# Substitutions in a minibinder against a Sphingobacteriales four helix bundle protein

The target was a four helix bundle protein from Sphingobacteriales, possibly one domain of it.

Target sequence: MERKMRDYEKLPVYQKAQELFDLVEVIAEALKEDDMKESLAAQMISNAALIQAKIAGAEGGGLYSLRMQNAVLIKLAAQDMFNAVSFASMVNINEEDYVQLMREKVDEFRLEFIDWIRGFDKSYDIPDNWAIRFDTSTPEQEKLEELMFDEERFFEDFEDEEEGFNEDGFEGDDDEEDDDEDKLK

Starting minibinder: MNEFAILFLSIFDFDSDDEKEALAEIAEEKVTDEEEKELVEEYKELLEDPDATDDDFVEFAEKIEEYE

Backbone model:
């Protein structure tokens, strides 16, 4: 290794954020020529970069409220990123298949994002001087949330044997977009 | 058009050195044009300069936007 990896670069959520960026680069390059191509590509790429940057920012300090502030910004950036991909398809300069692929990658990112937030230490915090509070959930709400998202994660990772040992038919669709990295060298 | 490869350096929400360092790393890995590489190195020099101000980063962002 020529460069030592930072601790946040080892996180699954960061690795999924890198996959989002790689996919966005492919989509941005594939946009048809149009007056809006540059602005939509910039919206896609910049939001994907901000997701990675905000993960790094959230990992730079341990204060719960600041980490959650970055987490909220990451969610909004992912929404803006997806909105640009979807809008490009709506105006016929992007393929509908890219919208579906991006949705799948955002869902993969979202599951790792949920696991990442669950690791935040709520007790290491300071009062917010704008009176914003994070995590006002009751224990019962937290338990319901865990059951919902752990089932999603389990179903995604589970290869269902009753459908013929080839799992729930999920070969290949979540395979890496390896062409993205080769096209960017 | 290679112009969007580093444009995000001009659109930064820039309160954290960790965030700026992550952006610089992303840009460094993606640029292939020598002029863009020089711009990325300039950004990294600003990050390492203890005297750099927010105005210096604004001036850099304007330079990136004019490059394209």

All structures and changes in binding described here were predicted by computation, not measured.

## 1. F8T, I26M and K30H

The first round made F8T, I26M and K30H in the binder, which ranked worse and was set aside. Phe8 had packed against the target's Phe21, Ile45, Ser46 and Ala49, and Ile26 against Phe21, Ala49 and Gln52. Lys30 had formed salt bridges to the target's Asp22 and Glu25. The variant could not be placed reliably, perhaps because it gave up both hydrophobic bulk and positive charge.

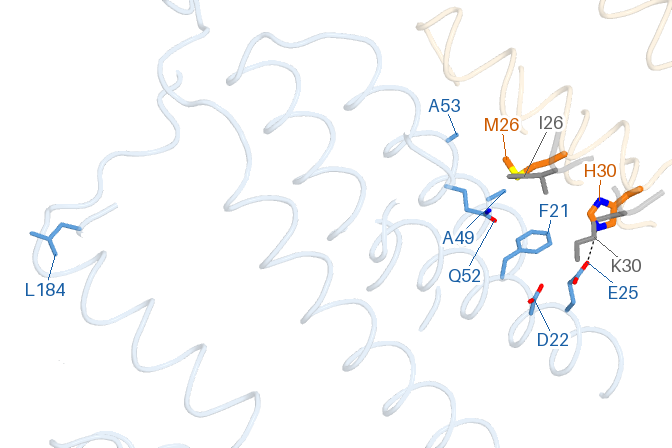
K30H and I26M near the target's Phe21, Asp22, Glu25 and Ala49, with old side chains gray, new ones orange and target residues blue. Only one of the repeated predictions is pictured each time, with dashes for its possible hydrogen bonds; the discussion ignores those that don't recur across predictions.

## 2. E3D, F4H and T32N

With E3D, F4H and T32N, predicted binding was essentially unchanged, and the starting design was retained. Histidine lost Phe4's packing on the target's Ala41 and Ile45, while Asp3 lay near the target's similarly charged Glu38. Position 32 made no lasting contact either way. Phe4's packing therefore appeared dispensable.

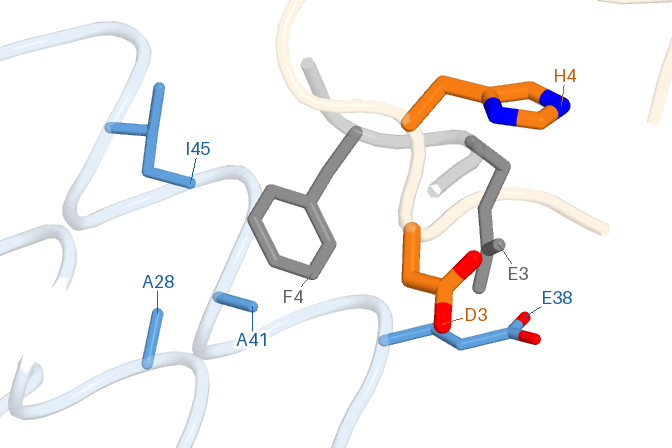
F4H and E3D near the target's Glu38, Ala41 and Ile45.

## 3. D13Q, D18A and F60L

D13Q, D18A and F60L brought a predicted loss and were dropped. Asp13 had only grazed the target's Lys54, Asp18 had brushed Ala56, Gly57 and Gly60, and Phe60 had no steady contact. Such slight contacts did not explain the loss, and the variant's position was uncertain.

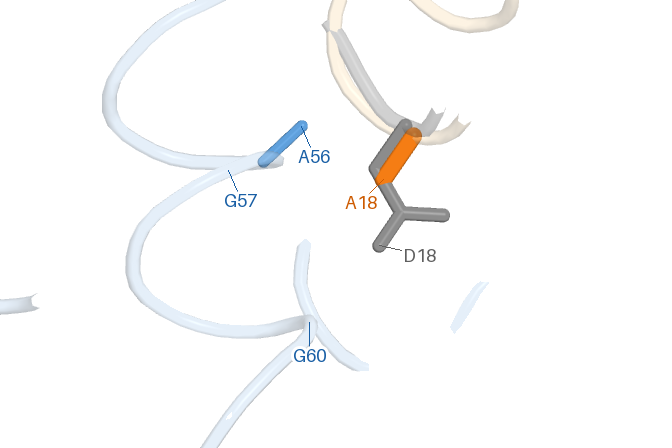
D18A beside the target's Ala56, Gly57 and Gly60.

## 4. L7E, E19I and K30F

Combining L7E, E19I and K30F greatly reduced predicted binding, and none was kept. Glu19, on the binder's second helix, had lain against the target's Ala53, Lys54 and Gly57 and paired with the charge of Lys54. Neither isoleucine there nor phenylalanine at position 30 could form salt bridges, and Glu7 put a charge where leucine had skimmed the target's Ala42. Any of these could have contributed, but no dependable complex emerged.

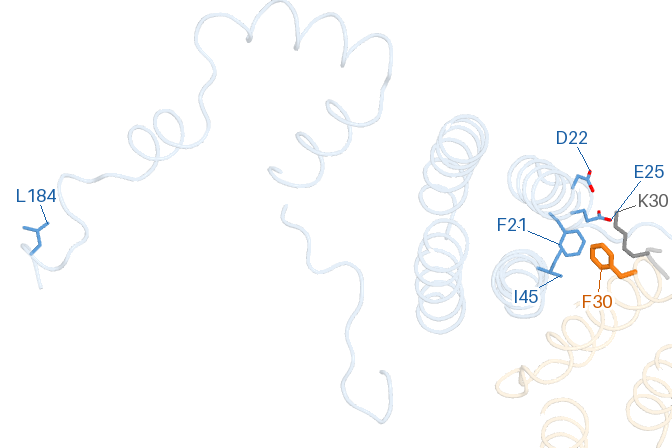
K30F near the target's Phe21, Asp22 and Glu25.

## 5. F8M, E19K and I26G

The variant carrying F8M, E19K and I26G ranked far worse and was discarded. Its binding mode was unresolved, but Lys19 would be expected to repel the target's Lys54. Glycine also removed the side chain that had covered the target's Phe21 and Ala49, and tends to destabilize helices. Methionine's effect could not be separated from these.

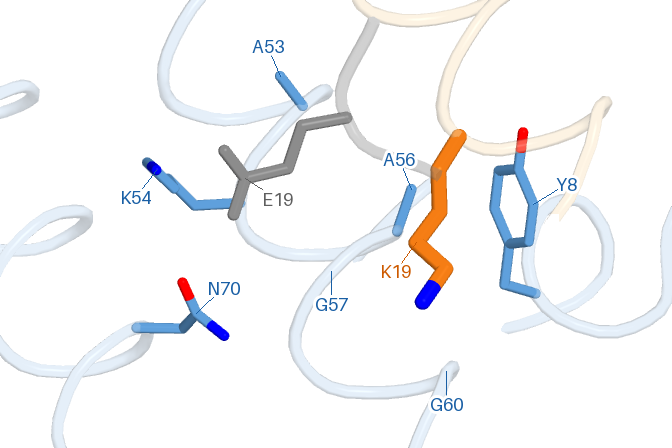
E19K near the target's Ala53, Lys54 and Gly57.

## 6. K30T

K30T alone left the ranking about level and was not adopted. Threonine still packed on the target's Phe21 but lost the salt bridges to Asp22 and Glu25. Elsewhere, binder Asp13 gained a backbone hydrogen bond to target Lys54, and binder Glu29 approached the like charge of target Glu9. Lysine's salt bridges thus seemed replaceable, although the new hydrogen bond may have compensated.

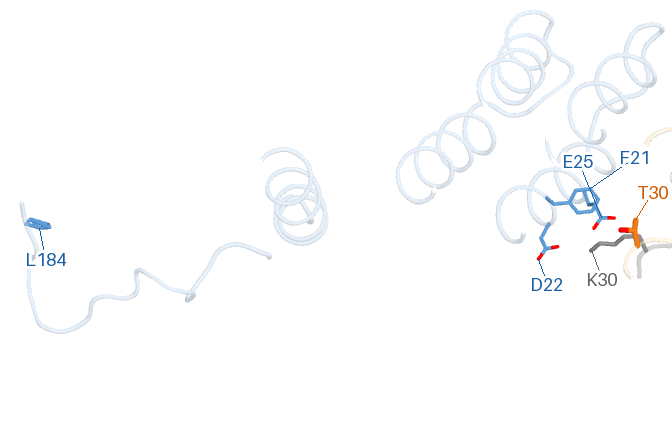
K30T beside the target's Phe21, Asp22 and Glu25.

## 7. D13Y, E19L and E25D

A large predicted loss followed D13Y, E19L and E25D, so the starting design stayed. Leucine could not preserve Glu19's salt bridge to the target's Lys54, and tyrosine added bulk near that lysine. E25D shortened the acid that had paired with the target's Arg3. With no trustworthy placement, the responsible substitution remained unknown.

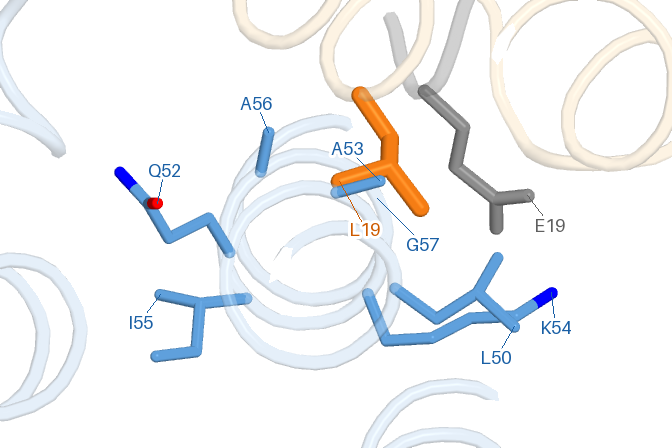
E19L, overlaid on the earlier design's pose, near the target's Ala53, Lys54 and Gly57.

## 8. E3D, F4H and E29K

E3D, F4H and E29K produced no clear change in rank and were not carried forward. Asp3 made no steady contact, and His4 only brushed the target's Ala41 and Ile45. Lys29 gave up glutamate's salt bridge to the target's Arg3 for glancing contact with Glu9 and Gln18, while binder Glu25 came near the acidic target Glu9. Positions 4 and 29 appeared to contribute little.

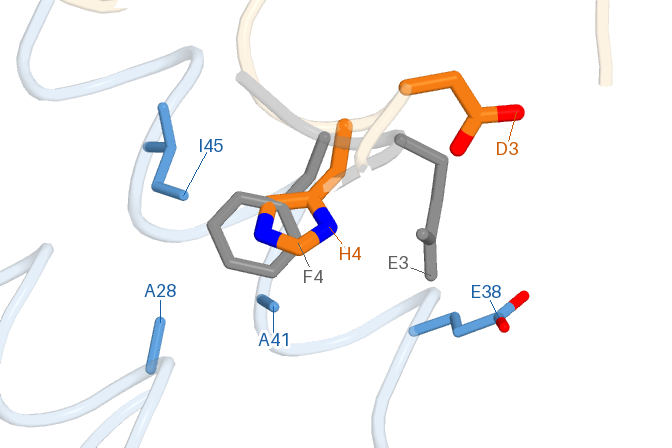
F4H and E3D with the target's Glu38, Ala41 and Ile45.

## 9. K30M

On its own, K30M reduced predicted binding and was rejected. Methionine keeps much of lysine's length but offers no charge to the target's Asp22 and Glu25. Since neutral threonine had been tolerated, this acidic patch may simply have preferred a polar neighbor, though the variant's geometry was too uncertain to confirm it.

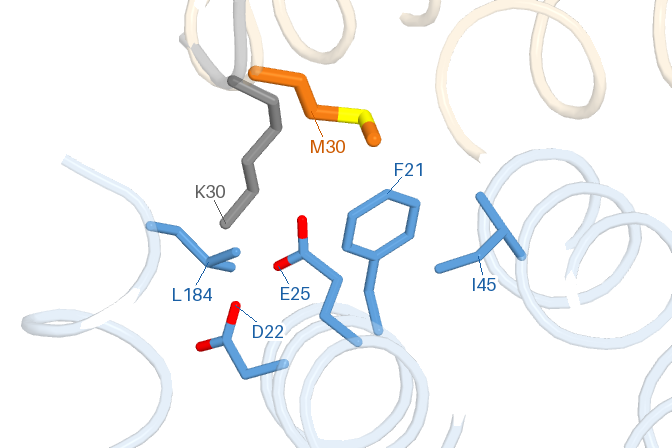
K30M, overlaid on the earlier design's pose, near the target's Phe21, Asp22 and Glu25.

## 10. E19K, E29Q and K30A

Together, E19K, E29Q and K30A ranked worse and were abandoned. They removed groups that had formed salt bridges with the target's Lys54, Arg3, Asp22 and Glu25. Weaker charge complementarity was a plausible cause, although the variant had no well-defined position on the target.

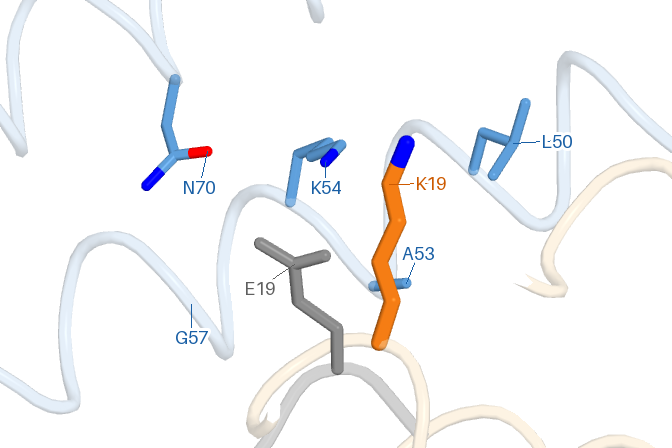
E19K, overlaid on the earlier design's pose, near the target's Ala53, Lys54 and Gly57.

## 11. K30A

K30A by itself gave a predicted loss, leaving the starting design as the best design so far. No reliable complex was obtained. Alanine has little reach toward the target's Phe21 and, like methionine, no polar group for the nearby acids. This substitution could account for at least part of the preceding round's loss.

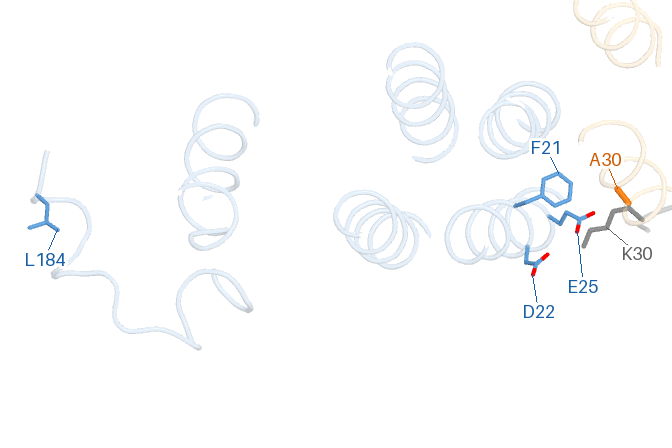
K30A near the target's Phe21, Asp22 and Glu25.

## 12. S10L, I26L and F60L

S10L, I26L and F60L improved predicted binding, and the variant became the best design so far. Ser10 had made no steady contact, whereas Leu10 packed on the target's Ser46, and binder Leu7 now packed on Ile45. Leu26 held the target's Ala49 but lost isoleucine's packing on Phe21 and Gln52, and position 60 remained uninvolved.

Binder Lys30 lost its salt bridge to target Asp22 and its packing on target Glu25, and binder Glu25 came near target Glu9. Added hydrophobic contact along the first helix may have outweighed these costs, but no substitution was tested alone.

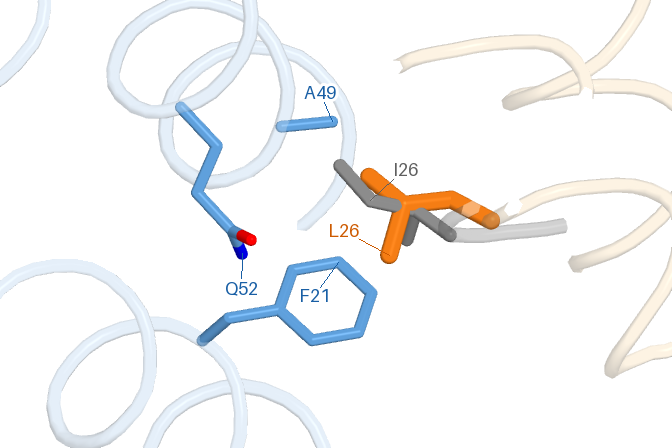
I26L beside the target's Phe21, Ala49 and Gln52.

## 13. E25D

Adding E25D gave a predicted gain and was carried forward. Binder Glu25 had formed salt bridges with the target's Arg3 and Arg6 while lying close to Glu9. The shorter aspartate kept those bridges, packed on Arg3 and no longer approached Glu9, which probably eased repulsion. This suggested that the loss in round 7 came from the other substitutions, although the background differed.

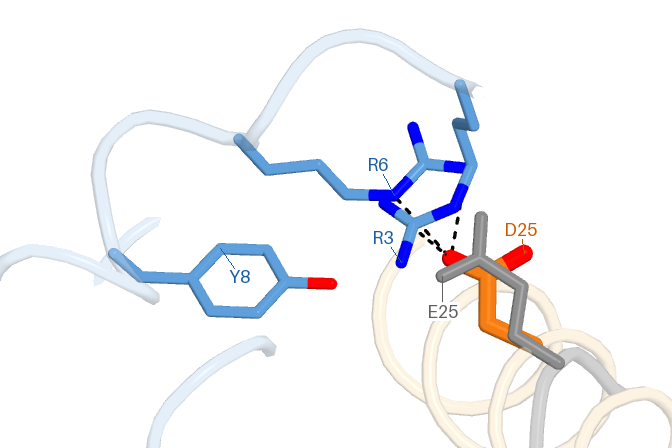
E25D beside the target's Arg3, Arg6 and Tyr8.

## 14. E19H, D25N and L26S

Predicted binding was sharply reduced by E19H, D25N and L26S, and all were dropped. They neutralized the acids facing the target's Lys54, Arg3 and Arg6. They also put a small polar residue where Leu26, in the best design so far, packed on the target's Phe21 and Ala49. The variant could not be positioned with confidence, and the individual costs were inseparable.

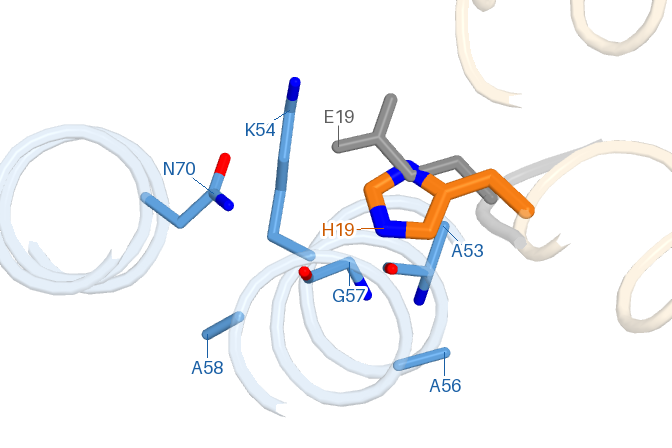
E19H, overlaid on the earlier design's pose, near the target's Ala53, Lys54 and Gly57.

## 15. E3D

Tested alone, E3D ranked worse and was not kept. Binder Glu3 now packed on the target's Glu25 and Ile45, despite sharing the former's charge. Aspartate lost that packing but remained near the acid, apparently keeping the penalty without the benefit. In rounds 2 and 8, Glu3 had had no steady contact to lose.

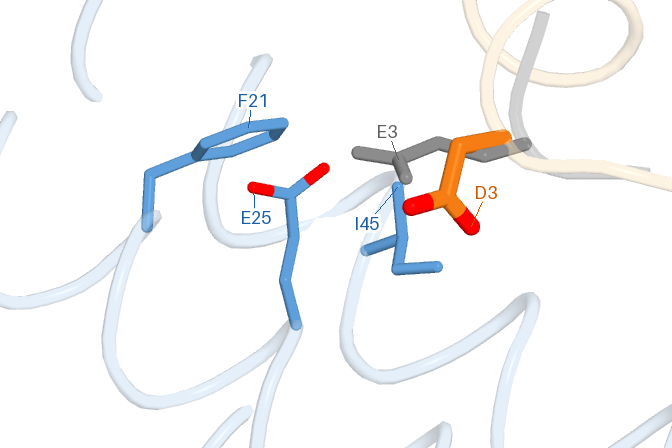
E3D near the target's Phe21, Glu25 and Ile45.

## 16. F14M, A22V and L23V

With F14M, A22V and L23V, the design ranked better, and all were retained. Ala22 had only grazed the target, whereas Val22 packed on its Tyr8, Gln52 and Ala53. Val23 withdrew from the target's Ala49 and only brushed Ala53, and Met14 kept phenylalanine's packing on Leu50 but not on Lys54.

Binder Leu10 also reached target Ala49, and binder Asp15 gained a salt bridge to target Lys54. Binder Asp25 and Lys30 stopped packing on target Arg3 and Phe21, respectively. Redistributing hydrophobic bulk may have improved the fit, though no single substitution could be credited.

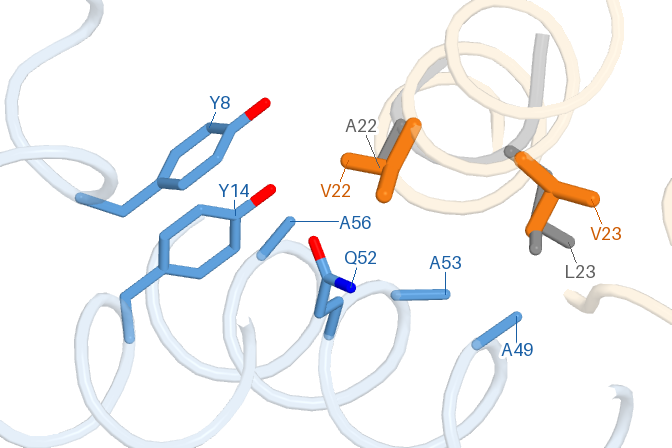
A22V and L23V near the target's Tyr8, Ala49, Gln52 and Ala53.

## The resulting design and the target's preferences

The best design overall carried S10L, F14M, A22V, L23V, E25D, I26L and F60L. It ranked far better than the start, and its interface was predicted with confidence.

Final minibinder: MNEFAILFLLIFDMDSDDEKEVVADLAEEKVTDEEEKELVEEYKELLEDPDATDDDFVELAEKIEEYE

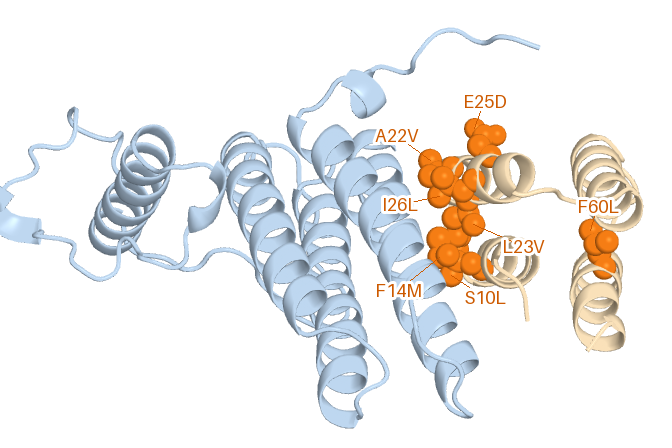
The final complex, with the target pale blue, the binder pale orange and side chains differing from the start as orange spheres.

The predictions favored a hydrophobic binder face over the target's Phe21, Ile45, Ser46, Ala49, Leu50 and Ala53. Binder Ile6, Leu7, Leu10, Met14, Val22 and Leu26 supplied it, while Phe4 and Phe8 were no longer among the contacts. Around it, the predictions favored complementary charges: binder Asp15 and Glu19 at target Lys54, binder Glu21 and Asp25 at target Arg6, and binder Lys30 at target Glu25.

Single substitutions gave the firmest guidance, favoring the shorter aspartate at binder position 25, the longer glutamate at position 3, and lysine or threonine over methionine or alanine at position 30. Replacing Glu19, or putting glycine or serine at position 26, always accompanied a predicted loss. Although these were tested only in combination, the predictions argued for avoiding them.